User: Which surface of the target does this minibinder cover? The target is a histidine phosphatase family protein from Bacteroidaceae.

Target: MKELVGEESMYFYVSPFWRTRSTFENIALSFPRNQFEYSEEPRLREQEWGYLRTYAELQQLKKERRDYGIFYFRFPGGEAGTDVYDRINDLLGSLHRDFLREDYPQNCVLITHSLAIRLFVMRWFHLTVEEFEQMRSPKNGQLVILQLNDDTGDYELVTPLEKDGTAVRRSRPIRLL

Starting binder: MSDPLDDLLNEMLADDSPELRAAVDELHALAEAARPETRREIEAERRAYVLGGGKEPYKAFVLRMIRKYPGR

Modelled complex:
């Protein structure tokens, strides 16, 4: 991350769970306190799984989700992929408004979960549901980084997402790790 | 095809053993028999473990919960 950002300013949006808070704390140790701002963002939380279940029910749910598809499948008592997509889409609207602030940092950093990252990428690039279902899991990704391009004035997604030539059809470059 | 949430389920169930199966079913039975407040506590702890990714294998978490809530 330090290689991507250098001395640039950052705003961190952190999912309010122990793992993502720990990730933020470890990253923050690498930067001066005056180089970043942060807040906790509940819309970045992982998909809710709902009720306590027997072992057989867990195995069946795993199979059903795989067969039905990640995007539309709803955990009974929990969330569907579409619920997470909707709150990520709502967050994206808030981020676009934040980006309009004259003093907004050069880097927007989301510290979140693998499903939320995939859904964010789906929304950012306007991928179809089929394209989403074919997307590979981010390797070590709990991060989305949107970096200001001084030449265009737009924020660009620079977080690496592991590409499968068949899974991502948009030609917009993804800045890598 | 690998999916992050499916990978988490696989991690939770990686020890597909008779002991894990029995422990998961015992915790479910404890929660079903518990007073509503206790059931809510058990469910909240499981949800927090799942969503937070837990600091221990799922089997260990389940066994700890069974010991914490020893029965009727």
């Amino acid at each position: 991350m330090k290689e991507l950002v250098g001395e640039e300013s950052m705003y961190f949006y952190v999912s309010p769970f122990w793992r993502t808070r720990s990730t933020f704390e470890n990253i923050a140790l690498s930067f001066p306190r005056n180089q970043f701002e942060y807040s906790e963002e509940p819309r970045l939380r992982e998909q809710e799984w709902g009720y306590l279940r027997t072992y057989a029910e867990l195995q069946q749910l795993k199979k059903e989700r795989r067969d039905y598809g990640i995007f539309y499948f709803r955990f009974p008592g929990g969330e569907a992929g579409t619920d997470v997509y909707d709150r990520i889409n709502d967050l994206l609207g808030s981020l676009h408004r934040d980006f309009l602030r004259e003093d907004y940092p050069q880097n927007c950093v989301l510290i979140t979960h693998s499903l939320a990252i995939r859904l964010f990428v789906m929304r950012w690039f306007h991928l179809t549901v089929e394209e989403f279902e074919q997307m590979r899991s981010p390797k070590n990704g709990q991060l989305v980084i949107l970096q200001l391009n001084d030449d265009t004035g737009d924020y660009e997604l620079v977080t690496p997402l592991e590409k499968d030539g068949t899974a991502v059809r948009r030609s917009r470059p993804i800045r890598l790790l | 095809m690998s999916d992050p949430l499916d990978d988490l389920l696989n991690e939770m169930l990686a020890d597909d053993s008779p002991e894990l199966r029995a422990a998961v079913d015992e915790l479910h039975a404890l929660a079903e028999a518990a007073r509503p407040e206790t059931r809510r506590e058990i469910e909240a702890e499981r949800r927090a473990y799942v969503l937070g990714g837990g600091k221990e294998p799922y089997k260990a978490f389940v066994l700890r919960m069974i010991r914490k809530y020893p029965g009727r």

Reply: It covers a loop and the adjoining helix, roughly from target Trp49 to Lys62. The binder's first helix lies against target Trp49, Leu58 and Lys62, its second against Thr54 and Tyr55, and its third against Gly50 and Leu52. All structures and binding effects here are computed, not measured. Each change is made on the parent, the best design so far.

User: What does changing binder methionine 12 to tyrosine do?

Reply: Met12, in the first helix, rests on target Trp49. The change is predicted to be neutral, so the parent stays. Tyrosine keeps that contact and reaches target Phe17 and Glu46, but binder Asn10 loses its hydrogen bond to target Lys62, perhaps offsetting the gains.

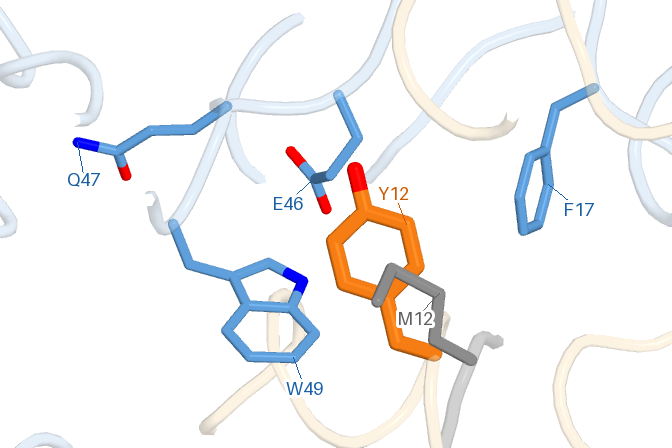
Methionine 12 to tyrosine, with the old side chain gray, the new one orange, and target Phe17, Glu46 and Trp49 blue. Only one of the repeated predictions is pictured each time, with dashes for its possible hydrogen bonds; the text counts only contacts that most of the models share.

User: And proline 4 to serine?

Reply: Pro4 starts the first helix, against target Ser137. The design scores level with the parent and is not kept. Serine only grazes that area, suggesting that the proline's contact contributes little.

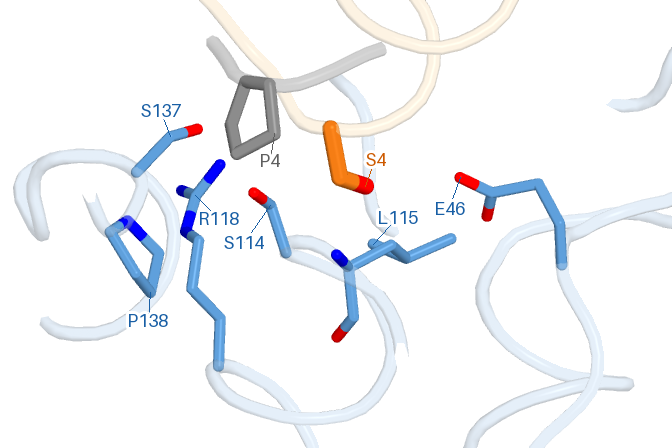
Proline 4 to serine, with target Ser114 and Ser137.

User: What about glycine 52 to isoleucine?

Reply: Gly52, in the third helix, just brushes target Phe17. The change is predicted to be harmless, but is not carried forward. No reliable pose is available to explain why.

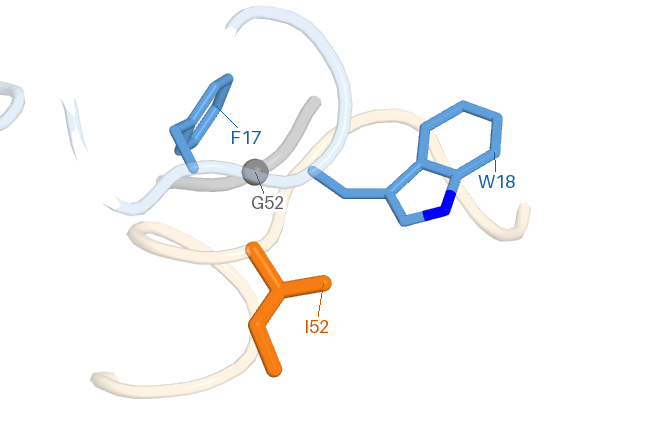
Glycine 52 to isoleucine, with target Phe17 and Trp18.

User: How does arginine 21 to lysine fare?

Reply: Binder Arg21, in the second helix, leans on target Tyr55. The predicted effect is neutral, and the parent stands. Lysine makes the same contact, probably because either long side chain can lie along the ring.

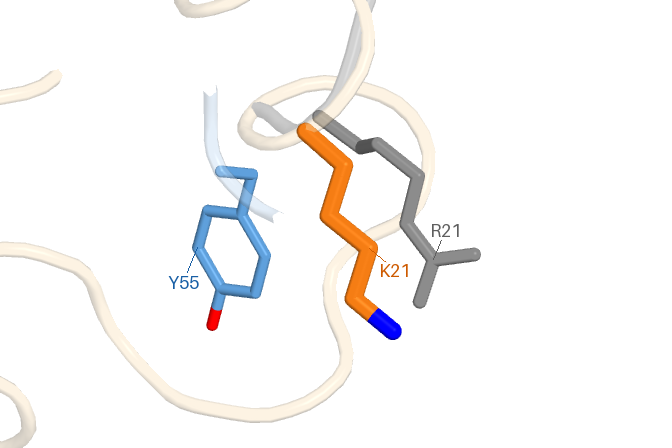
Arginine 21 to lysine, with target Tyr55.

User: And leucine 51 to aspartate?

Reply: Leu51, in the third helix, has only glancing contact with target Glu48. The design scores far above the parent and replaces it. The binder shifts, and Asp51 sits against target Phe17 and Trp18, hydrogen bonding with Trp18 and Arg19. Binder Leu13 also gains target Gln59 and Lys62. A short carboxylate accepts hydrogen bonds that leucine's side chain cannot, which plausibly anchors this edge, though the new pose may contribute too.

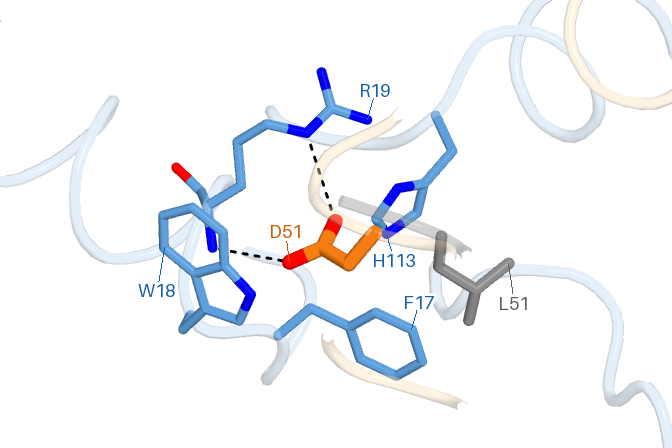
Leucine 51 to aspartate, with target Phe17, Trp18 and Arg19.

User: What about arginine 21 to glutamate?

Reply: Binder Arg21 still touches target Tyr55. Reversing its charge is predicted to be neutral, so arginine stays. Glutamate meets the same ring, as lysine does, suggesting that charge matters little here.

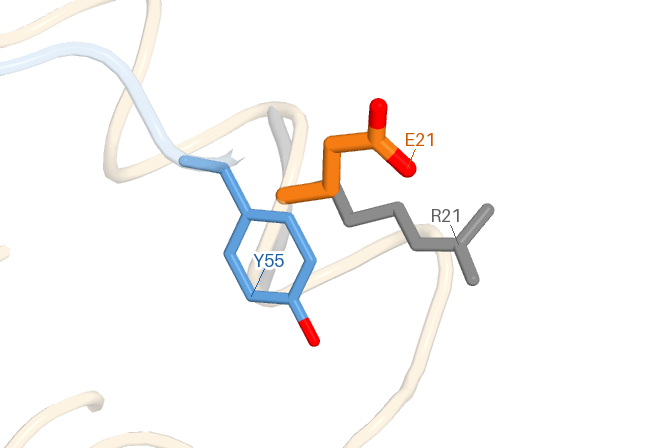
Arginine 21 to glutamate, with target Tyr55.

User: What happens with leucine 13 to tyrosine?

Reply: Leu13, in the first helix, nestles among target Tyr55, Leu58, Gln59 and Lys62. The change is predicted to be strongly deleterious and is dropped. The modelled pose is uncertain, but the larger ring may not fit the space leucine fills.

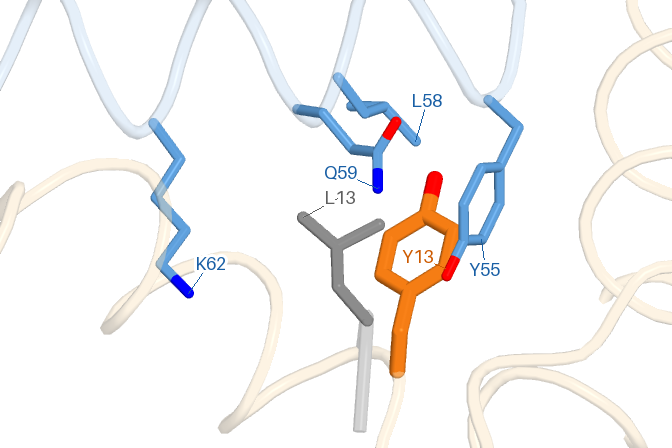
Leucine 13 to tyrosine, with target Tyr55, Leu58, Gln59 and Lys62.

User: And leucine 5 to isoleucine?

Reply: Leu5, early in the first helix, touches target Arg65. The predicted effect is positive, and this design becomes the parent. Isoleucine keeps target Arg65 and adds Trp49. Branching nearer the backbone may let it meet both at once.

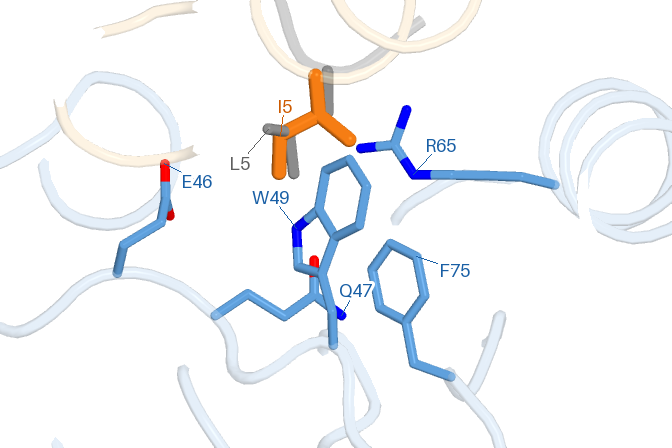
Leucine 5 to isoleucine, with target Trp49, Arg65 and Phe75.

User: How about aspartate 3 to tryptophan?

Reply: Asp3, in the binder's opening loop, forms a salt bridge with target Arg65 and touches Ile70. The design scores below the parent and is set aside. Tryptophan contacts target Ile70 and Glu133, the binder moves, and its Ile5 leaves target Trp49. Trading a charge pair for bulk is the likely cost.

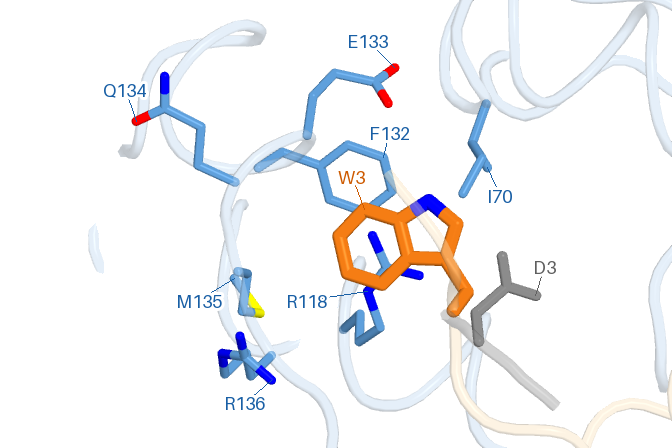
Aspartate 3 to tryptophan, with target Ile70 and Glu133.

User: What does leucine 8 to asparagine do?

Reply: Leu8, in the first helix, lies on target Trp49. This design is much less likely to bind, by the model, so leucine stays. In a shifted pose, asparagine touches target Phe17 and hydrogen bonds with Glu46 and His113. Binder Asp3 loses its salt bridge, and binder Asp7 approaches the similarly charged target Glu46. The new polar contacts apparently cannot replace hydrophobic packing on the tryptophan.

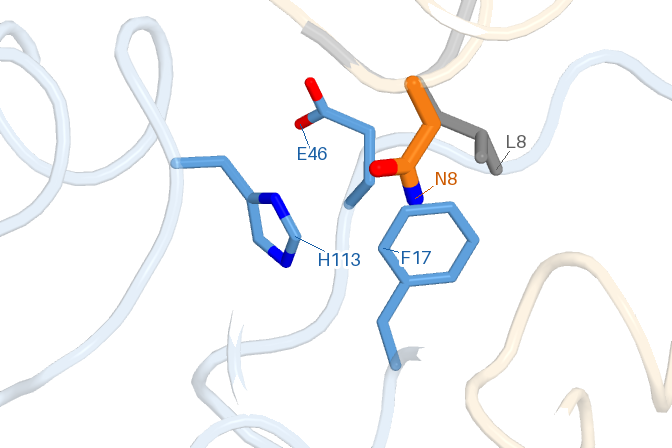
Leucine 8 to asparagine, with target Phe17, Glu46 and His113.

User: And aspartate 25 to leucine?

Reply: Asp25, in the second helix, touches target Thr54 and hydrogen bonds to the backbone of Tyr55. The predicted effect is strongly negative, and the parent stands. There is no dependable pose, but leucine's side chain cannot form that bond, a plausible cause.

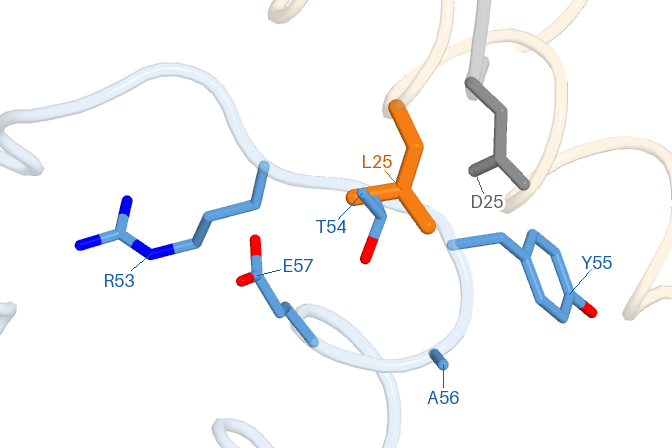
Aspartate 25 to leucine, with target Thr54 and Tyr55.

User: What about arginine 46 to valine?

Reply: Arg46 reaches from the third helix across target Trp49 and Leu52 to hydrogen bond with the Gly50 backbone, near the positively charged target Arg53. The change is predicted to be very harmful and is discarded. The new pose is unclear. Valine lacks both the reach and the hydrogen bond donors, which presumably outweighs any relief from repulsion.

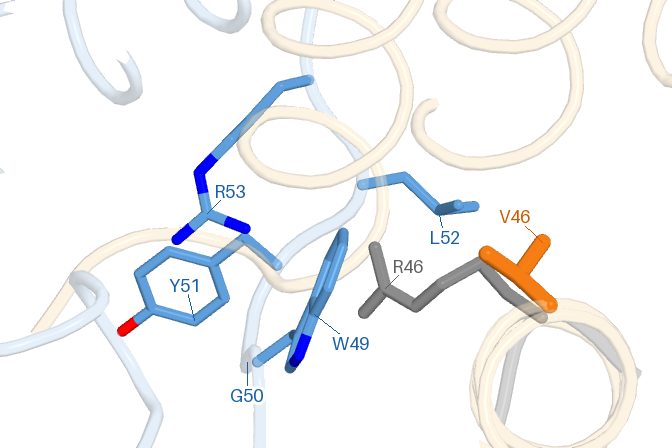
Arginine 46 to valine, with target Trp49, Gly50, Leu52 and Arg53.

User: How does valine 24 to arginine fare?

Reply: Val24, in the second helix, sits against target Thr54 and Tyr55. The design scores far below the parent, so valine stays. Arginine still touches target Tyr55, but binder Leu20 loses its contact with that residue and binder Asp25 its hydrogen bond. The long, charged side chain seems to disturb its neighbours' fit.

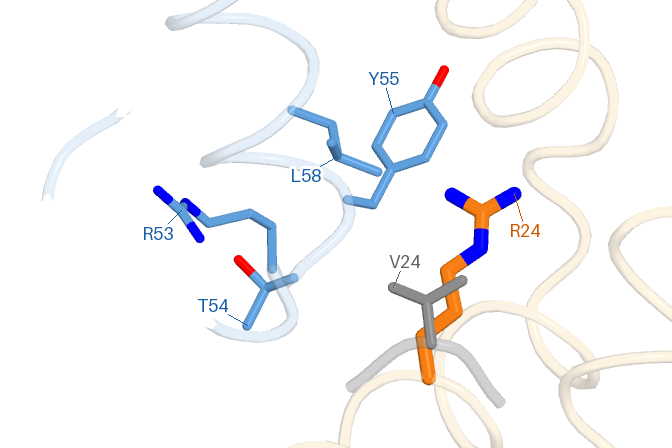
Valine 24 to arginine, with target Thr54 and Tyr55.

User: And aspartate 3 to asparagine?

Reply: Binder Asp3 pairs with target Arg65 beside Ile70. The change is predicted to be deleterious and is not kept. Asparagine retains target Ile70 but has no charge for the salt bridge. Binder Asp6 takes up target Arg65 instead, apparently without making up the loss.

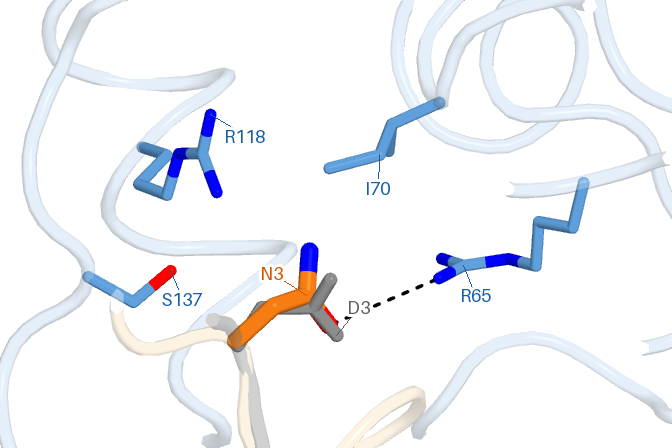
Aspartate 3 to asparagine, with target Arg65 and Ile70.

User: What happens with leucine 20 to tyrosine?

Reply: Leu20, in the second helix, contacts target Tyr55. The change is predicted to be beneficial, giving a new parent. Tyr20 meets the same residue, binder Asp15 gains a hydrogen bond to it through its own backbone, and binder Ile5 reaches target Phe75. An aromatic ring may offer the target tyrosine a broader surface, although contacts also come and go elsewhere.

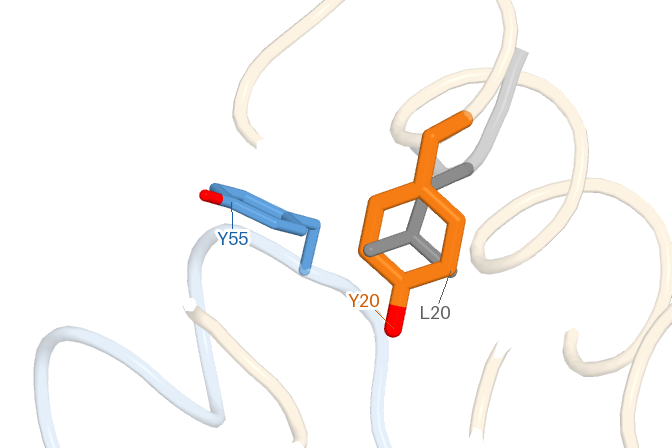
Leucine 20 to tyrosine, with target Tyr55.

User: How about aspartate 3 to glutamate?

Reply: In this parent, binder Asp3 forms salt bridges with both target Arg65 and Arg118. The design is far less likely to bind, by the model, so aspartate stays. Glutamate keeps target Arg118 and hydrogen bonds to Ser114 and Ser137, but loses Arg65, as tryptophan and asparagine do. The position seems to need a negative charge at aspartate's shorter reach.

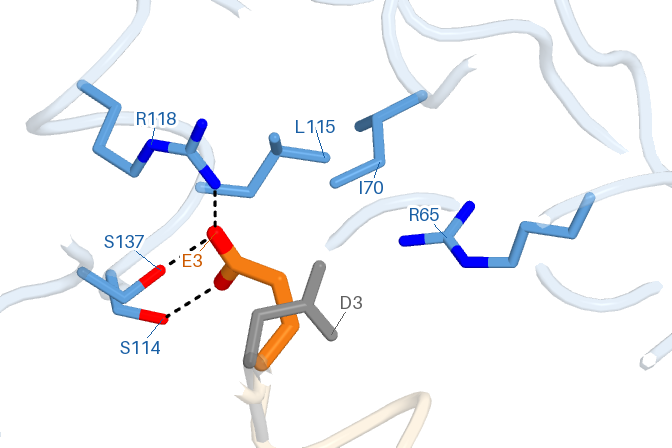
Aspartate 3 to glutamate, with target Arg65, Ser114, Arg118 and Ser137.

User: And isoleucine 5 to leucine?

Reply: Binder Ile5 now touches target Trp49, Arg65 and Phe75. The predicted effect is negative, and the parent stands. Leucine contacts target Gln47 and Trp49 but misses Arg65 and Phe75. This agrees with the opposite change and suggests that shape matters, since the two side chains are the same size.

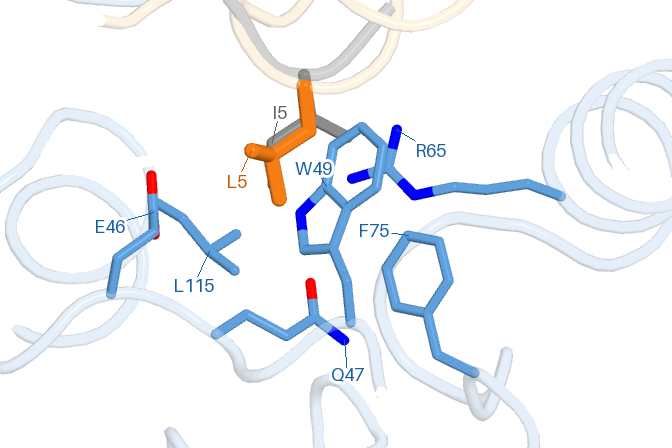
Isoleucine 5 to leucine, with target Gln47, Trp49, Arg65 and Phe75.

User: Which design is best overall?

Reply: The one combining leucine 51 to aspartate, leucine 5 to isoleucine and leucine 20 to tyrosine. It scores far above the start, and its interface is predicted with confidence.

Final binder: MSDPIDDLLNEMLADDSPEYRAAVDELHALAEAARPETRREIEAERRAYVDGGGKEPYKAFVLRMIRKYPGR

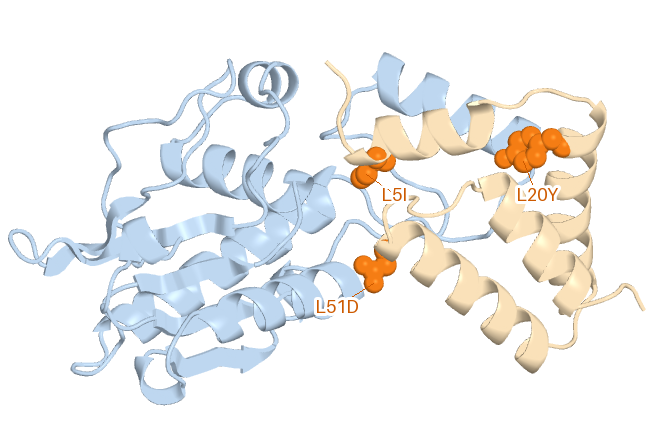
The whole final complex, with the target pale blue, the binder pale orange, and side chains that differ from the start as orange spheres.

User: What does this target want from a binder?

Reply: The predictions favor well-fitted hydrophobic packing around target Trp49 and Tyr55. For the tryptophan, that means isoleucine at binder position 5 and leucine at 8. For the tyrosine, it means leucine at 13, tyrosine at 20 and a compact valine at 24.

They also favor precisely placed polar anchors: binder Asp3 between target Arg65 and Arg118, and binder Asp25, Arg46 and Asp51 hydrogen bonding to the target backbone at Tyr55, Gly50 and Trp18, respectively.

Binder positions 4, 12, 21 and 52 tolerate the changes tried, without predicted gain. The predictions argue against bulkier residues at 13 or 24, a polar one at 8, hydrophobic replacements at 25 or 46, and altering the charge or length of Asp3.